Target, Immunity protein 53: MTTEFWIEKGWGESVDNATIEDTNVAIEEIIKISKEHGTFWVGHNDKEYVLEIHKDLDLFLIYGENQDKKIQTKFVNWDECRHFLEMYFSKDFLGLKEQIKLKAFSNS

Starting antibody Fv: VH: QVQLVQSGAEVKKPGASVKVSCKAFGYTFDDEVIHWVRQAPGQGLEWVGWIRLSSGATRYAQKFQGRVTMTRDTSISTAYMELSRLRSDDTAVYYCAREDDEEGFAFDSWGQGTMVTVSS VL: DIQMTQSPSSVSASVGDRVTIACQASQYTSSWVNWYQQRPGKAPQLLIYKDDILESGVPSRFSGSGSGTDFTLTINSLQPEDFATYYCQQHANRRTTFGGGTKLEIK

A model of the two together, with the target as the first chain:
Amino acid sequence: MTTEFWIEKGWGESVDNATIEDTNVAIEEIIKISKEHGTFWVGHNDKEYVLEIHKDLDLFLIYGENQDKKIQTKFVNWDECRHFLEMYFSKDFLGLKEQIKLKAFSNS
Amino acid sequence: QVQLVQSGAEVKKPGASVKVSCKAFGYTFDDEVIHWVRQAPGQGLEWVGWIRLSSGATRYAQKFQGRVTMTRDTSISTAYMELSRLRSDDTAVYYCAREDDEEGFAFDSWGQGTMVTVSS
Amino acid sequence: DIQMTQSPSSVSASVGDRVTIACQASQYTSSWVNWYQQRPGKAPQLLIYKDDILESGVPSRFSGSGSGTDFTLTINSLQPEDFATYYCQQHANRRTTFGGGTKLEIK
């Protein structure tokens, strides 16, 4: 099956032609890794947007022509992370950006 | 045991292009990632980009975007890196290397290097 | 983009010395760091991967450690064959970055 998405895991391994179900696997793995912290990325073959997801529940959206712009928030549990991932796989990048900004503003 | 063997040294004039080859021995090209790394004389290692051999997908360092093209020919187990619009500061040894993502994306096999000299 | 700042750029040491080489990542990505040894005129060789795991055939006098953005390579009881240049490397967001290198010279 061919998709437009990829996953890169900081503890190794990449998933080409990724699906939303593959992100559930990545979440299960990041919870269990023995390293105190970990990161995985979710990206698109043709679009500039990358989600960077941390074991300590930090989430970053990377964007811009050179991937030099970054916004961040902190999610409260992995179900909330899955919601951000659902927006990503729906290619709702503007909605995703706004949701991250709104959550960051509310937490301040 | 993977061996990567690169094409021989090249001497080029500014404005030309160079194409370096990297042939794999000891396995069939199928689902590997080959990186290209260069090293100017007396300098450190500089990552150029990678190509996934199964799909031909690539990623290039920002510095080389627009000047580098990576390709492969799986029928002869060979990866290529072409660098265009050469200038004197492109003089370097160019290495190919195999990524092992089970080893934290370490490069566990390296080619012998190809010296590319750009001189007027 | 991750930058890897490696220090020192060079060090002079004697056989038997303990040497520590540091790398600092510009961003906290939680990705592992890998280490390479390069002898003069040779291609780099993998020395340590995933912060602290020795590649097959690497002597136990080499060790790696790291936390957050700070990573180190330590050589205990330096041997004549260890005089080389050492590089750290990190991979994140489909890109690779090397440190600037540390040349280890005989005193």

The site combined strand residues of the target, including W6, E8, T39 and W41, with loops bearing W11, E13, D16, K35 and H37. Binder residues are marked HC (heavy chain) or LC (light chain) and numbered sequentially along each chain; unmarked residues belong to the target. All structures and outcomes described here were predicted by computation, not measured.

The starting design served as the running best for the first candidate, LC T29->V + LC W32->Y + LC A92->N. Originally, LC T29 made a backbone hydrogen bond to T39, LC T29 and LC A92 lay against W41, and LC W32 met W11. The modelled interface deteriorated sharply. No reliable binding arrangement emerged, so the damage could not be traced to any one change.

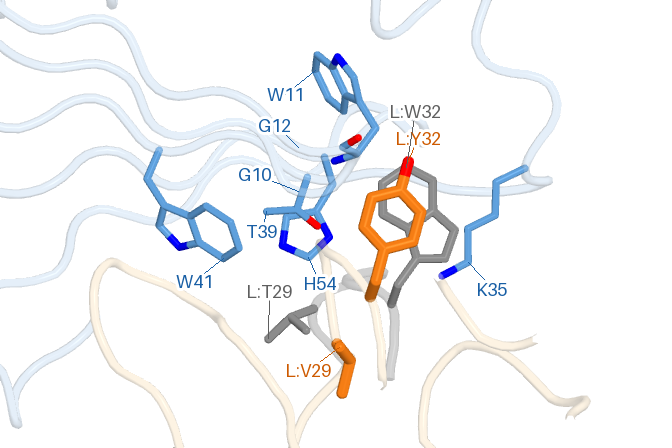
LC W32->Y and LC T29->V are overlaid on the earlier pose near W11, T39 and W41, with old side chains gray, new ones orange and target residues blue. Here and below, any dashes link polar atoms that lie close in one sampled model; the description keeps to bonds found in a majority of the models.

In HC R52->K + HC E102->K, the arginine being replaced formed a salt bridge with D16, while the glutamate had no steady partner. The modelled interface improved, and both changes were carried forward. HC K52 kept the bridge, HC K102 found no lasting contact, and HC F105 left E13. These contacts did not explain the gain, although a more positive binder may have suited this acidic patch.

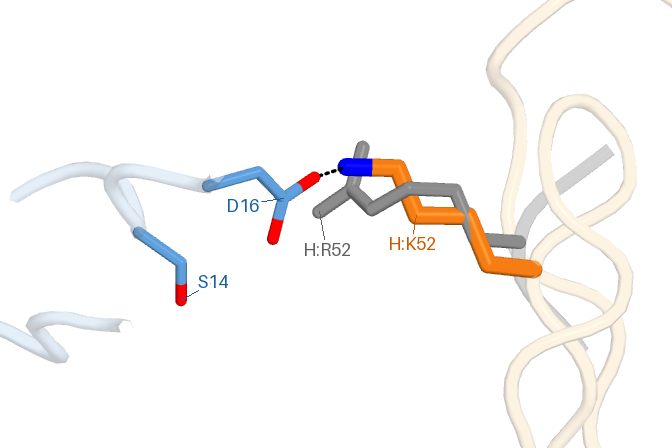
HC R52->K is shown beside S14 and D16.

LC R94->Y replaced a CDR-L3 arginine that rested on W6, paired with D16 and bonded to E8 through its backbone. A large deterioration of the modelled interface followed, leaving no dependable pose. Tyrosine probably could not reproduce arginine's combination of flexible reach and positive charge.

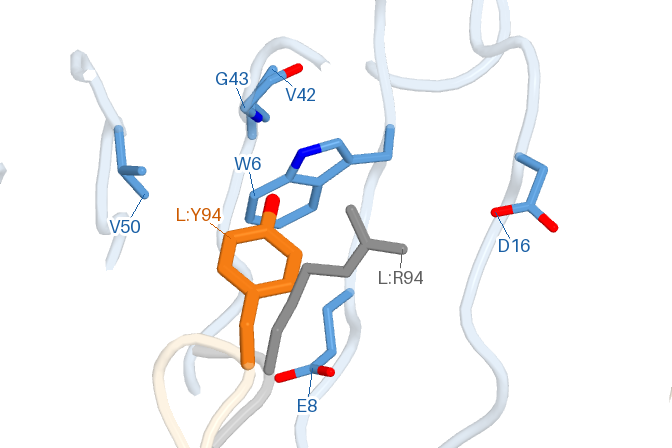
LC R94->Y is overlaid on the earlier pose near W6, E8 and D16.

Next came HC A57->N + LC S31->T + LC I53->E. Of the old residues, only LC S31 reached the target, grazing G10, K35 and W41. This candidate improved the modelled interface and became the running best. LC T31 settled against W41 as LC T29 left it, HC N57 brushed N45, and LC E53 had no steady partner. Threonine's extra methyl group may have helped, but it was not tested alone.

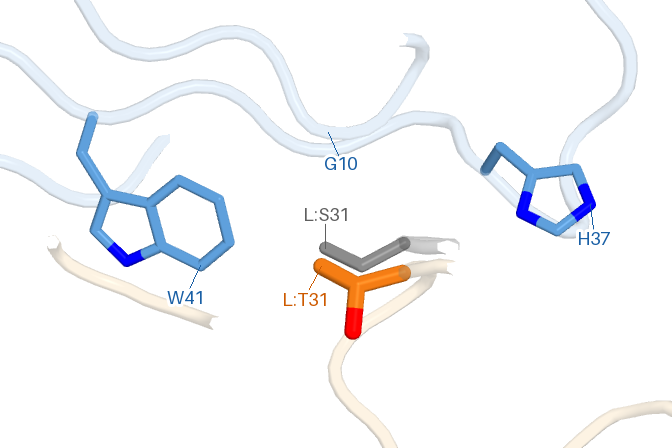
LC S31->T is shown with G10, H37 and W41.

LC S30->K + LC D51->L altered a serine that touched H37 and G38 and hydrogen-bonded to T39, and an aspartate near the like-charged E36. The modelled interface deteriorated. LC K30 gained a bond to H54 and a salt bridge with D56 but lost T39, and LC L51 made no lasting contact. The new pairings apparently did not repay the losses, which included the bond from HC Q62 to N66.

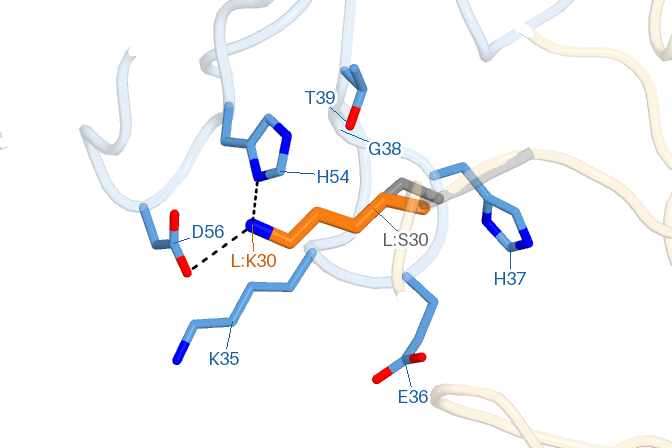
LC S30->K is shown among H37, G38, T39, H54 and D56.

Before LC W32->S + LC N93->Y, the tryptophan lay against W11 and H37 and bonded to the G10 backbone, while the asparagine touched W41 and made a backbone bond to E8. Here the modelled interface deteriorated severely. LC Y93 preserved those contacts and added I62, whereas LC S32 merely skimmed G10. Loss of the broad indole ring was the likelier cause, though the changes were not separated.

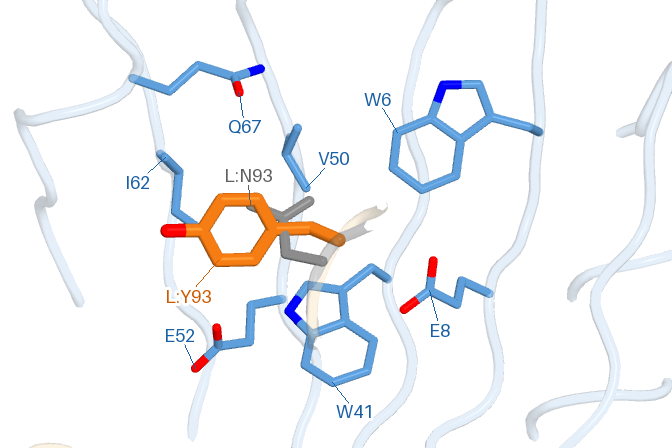
LC N93->Y is shown near E8, W41 and I62.

LC S30->I + LC N93->L put hydrophobic side chains in place of the serine bonded to T39 and the asparagine beside E8 and W41. The result was a deterioration of the modelled interface. LC I30 leaned on T39 and W41, and LC L93 reached I62, but LC A92 lost W41 and HC Q62 lost N66. The new packing may have displaced existing contacts.

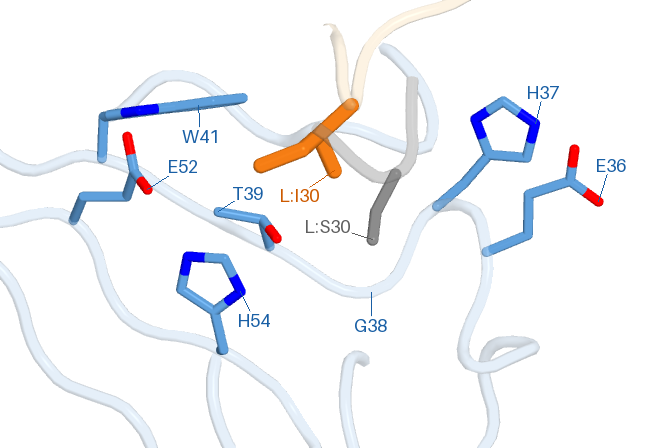
LC S30->I is shown with H37, T39 and W41.

HC E99->R reversed the charge of a CDR-H3 residue that had no steady target contact. The modelled interface improved greatly, giving a new running best. HC R99 formed a salt bridge with E8 and the pose shifted, bringing HC F105 onto K9 and G10 and taking HC Q62 off N66. Exchanging an acid for a long cation within reach of E8 plausibly drove the gain.

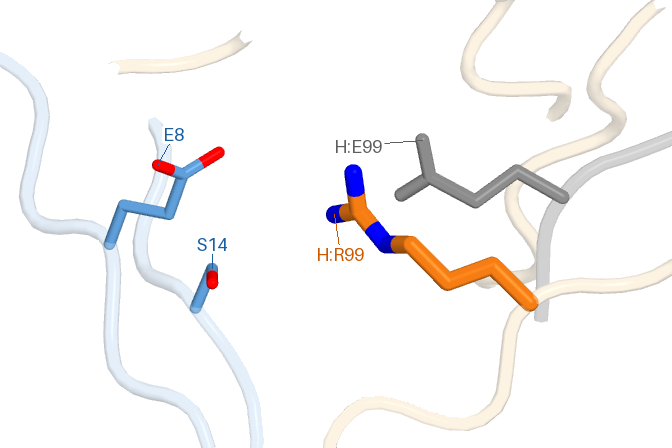
HC E99->R is shown with E8 and S14.

HC K52->R + HC E103->K + LC H91->F changed residues that respectively paired with D16, grazed G10 and hydrogen-bonded to E8. Together they made the modelled interface deteriorate. HC R52 kept D16 and added S14, but LC F91 only rested against E8, and the HC R99 bridge disappeared. A nonpolar ring was probably a poor neighbor for that carboxylate.

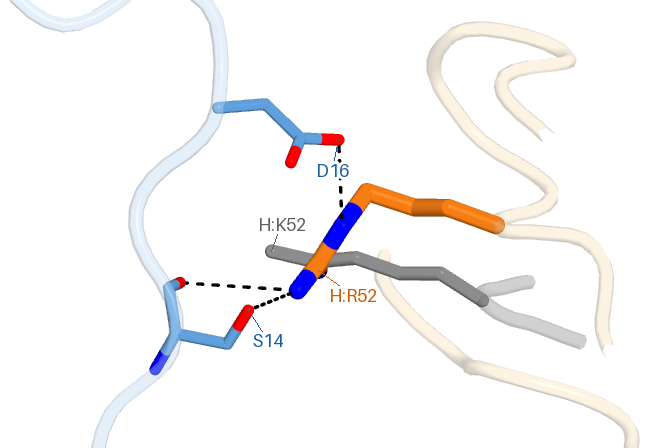
HC K52->R is shown beside S14 and D16.

LC D51->E lengthened a side chain that now hydrogen-bonded to H37. The modelled interface deteriorated. Glutamate retained the bond, yet HC R99 lost its bridge to E8 and HC F105 lost W41, suggesting that the extra length had nudged the whole pose.

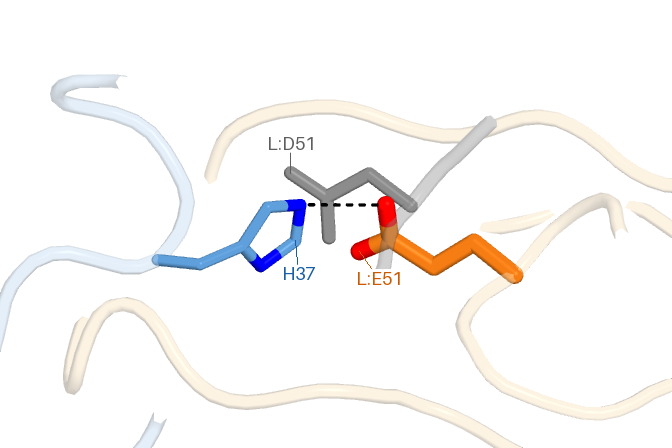
LC D51->E is shown next to H37.

In HC D101->L + HC F105->Y + LC Y28->T, the aspartate had bonded to S14, the phenylalanine had covered E8, K9, G10 and W41, and the light-chain tyrosine had engaged H54 and D56. Relative to the running best, the modelled interface deteriorated. HC L101 made only glancing contacts, HC Y105 traded W41 for G12 and a bond to the K9 backbone, and LC T28 had no steady partner. The HC R99 bridge also vanished. Either aromatic position could have contributed.

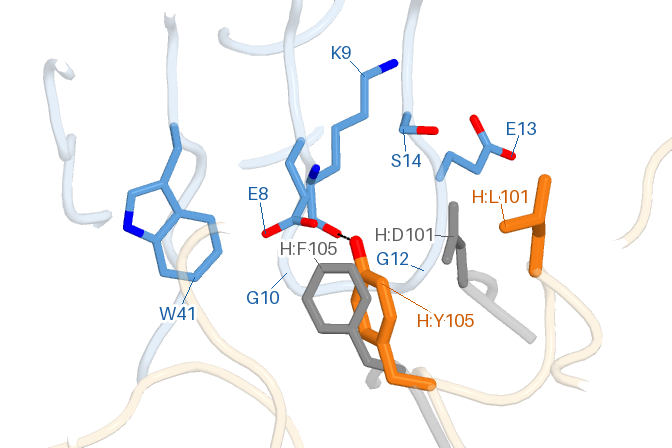
HC F105->Y and HC D101->L are shown with E8, K9, G10, S14 and W41.

LC A92->S added a hydroxyl to an alanine lying against W41. The modelled interface deteriorated with this change. Serine still touched W41, but HC F105 no longer did, and the HC R99 bridge was lost. The space beside the indole seemed to prefer a small nonpolar group.

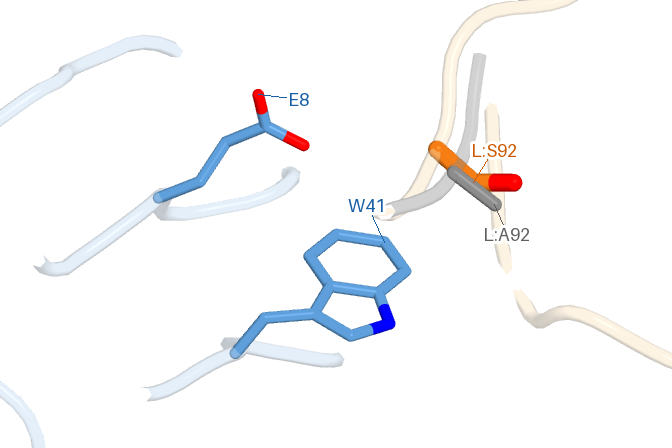
LC A92->S is shown with E8 and W41.

HC D101->L was then tried alone, replacing the aspartate bonded to S14. The modelled interface held about level, and the running best was retained. Leucine lay against E13, HC K52 took up S14, and HC R99 exchanged its E8 bridge for bonds to the K9 and G12 backbone. These contacts may have compensated, and the earlier setback involving this leucine more likely arose from its companion changes.

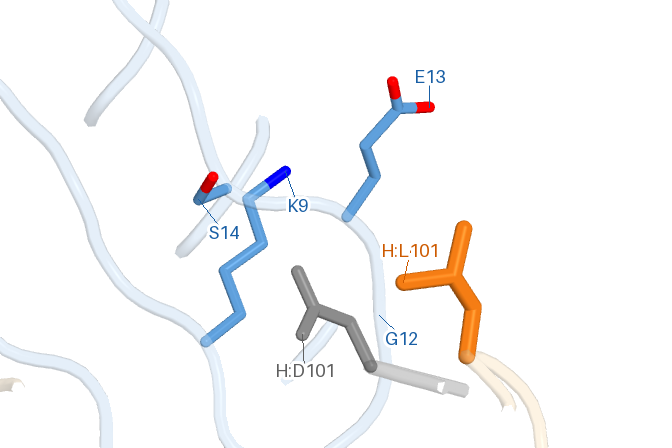
HC D101->L is shown near G12, E13 and S14.

LC S30->D placed a charge where serine touched H54 and made backbone bonds to G38 and T39. Deterioration of the modelled interface followed. Aspartate bonded to the H37 and G38 backbone instead, while HC R99 lost its bridge and HC F105 left W41. As with lysine and isoleucine here, the hydrogen bond to T39 was gone, suggesting that small serine seated the loop better.

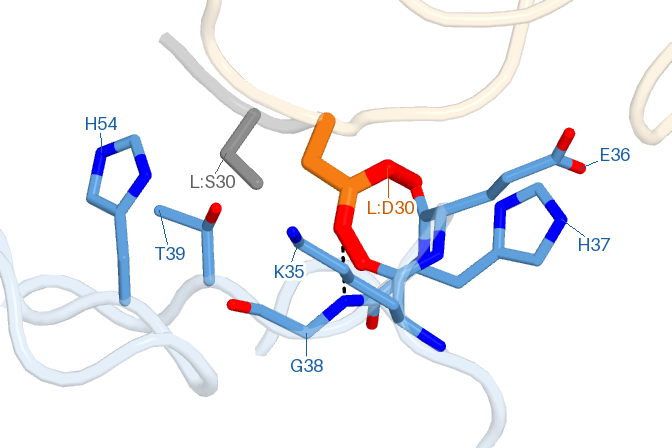
LC S30->D is shown among H37, G38, T39 and H54.

LC T29->V + LC T31->S replaced two threonines. The first made backbone bonds to T39 and H54 and touched E52; the second brushed H37, T39 and W41. The modelled interface deteriorated. LC V29 only grazed E36, LC S31 met G10 and H37, and the HC R99 bridge was absent. CDR-L1 had probably resettled, though neither change could be blamed alone.

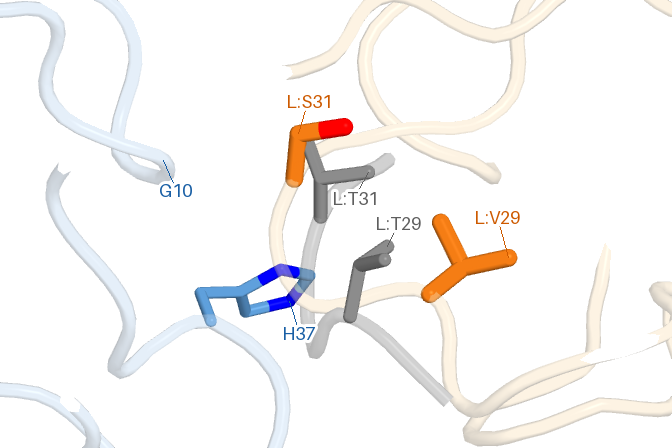
LC T31->S and LC T29->V are shown near G10 and H37, with the old binder overlaid on the new pose.

The best design overall carried HC R52->K + HC A57->N + HC E99->R + HC E102->K + LC S31->T + LC I53->E. Its modelled interface was predicted with confidence and had improved greatly over the start.

Its sequence: VH: QVQLVQSGAEVKKPGASVKVSCKAFGYTFDDEVIHWVRQAPGQGLEWVGWIKLSSGNTRYAQKFQGRVTMTRDTSISTAYMELSRLRSDDTAVYYCARRDDKEGFAFDSWGQGTMVTVSS VL: DIQMTQSPSSVSASVGDRVTIACQASQYTSTWVNWYQQRPGKAPQLLIYKDDELESGVPSRFSGSGSGTDFTLTINSLQPEDFATYYCQQHANRRTTFGGGTKLEIK

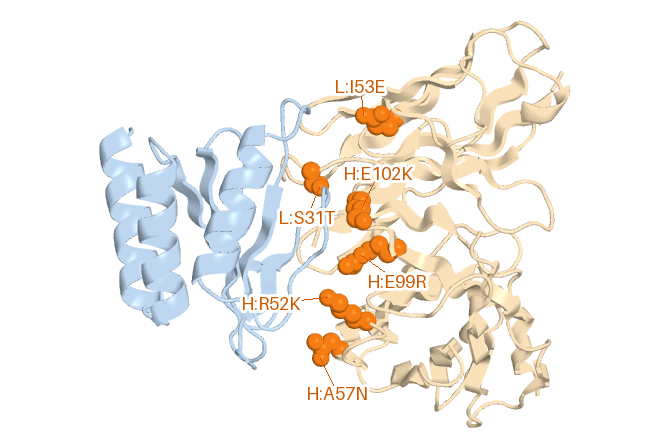
The final complex is shown with the target pale blue, the binder pale orange and side chains differing from the start as orange spheres.

The predictions favored positive side chains facing the target's acids: arginine at HC 99 near E8, the clearest single gain, and lysine at HC 52 near D16. LC H91 added a polar partner for E8, and LC R94 lay along W6 and E8. Around K35 the charges were reversed, with LC D52 and LC E53 forming salt bridges. Broad aromatic packing came from LC W32 across W11 and H37, HC F105 across E8 to G10 and W41, and LC Y28 at H54.

They also favored keeping compact residues at LC T29, LC S30, LC D51, LC A92 and LC N93, whereas HC 101 tolerated leucine. The clearest changes to avoid were tyrosine at LC 94, serine at LC 92, glutamate at LC 51 and aspartate at LC 30, with shrinking LC W32 suspect from combined changes. Extra local contacts were of little predicted value when they unsettled the rest of the interface.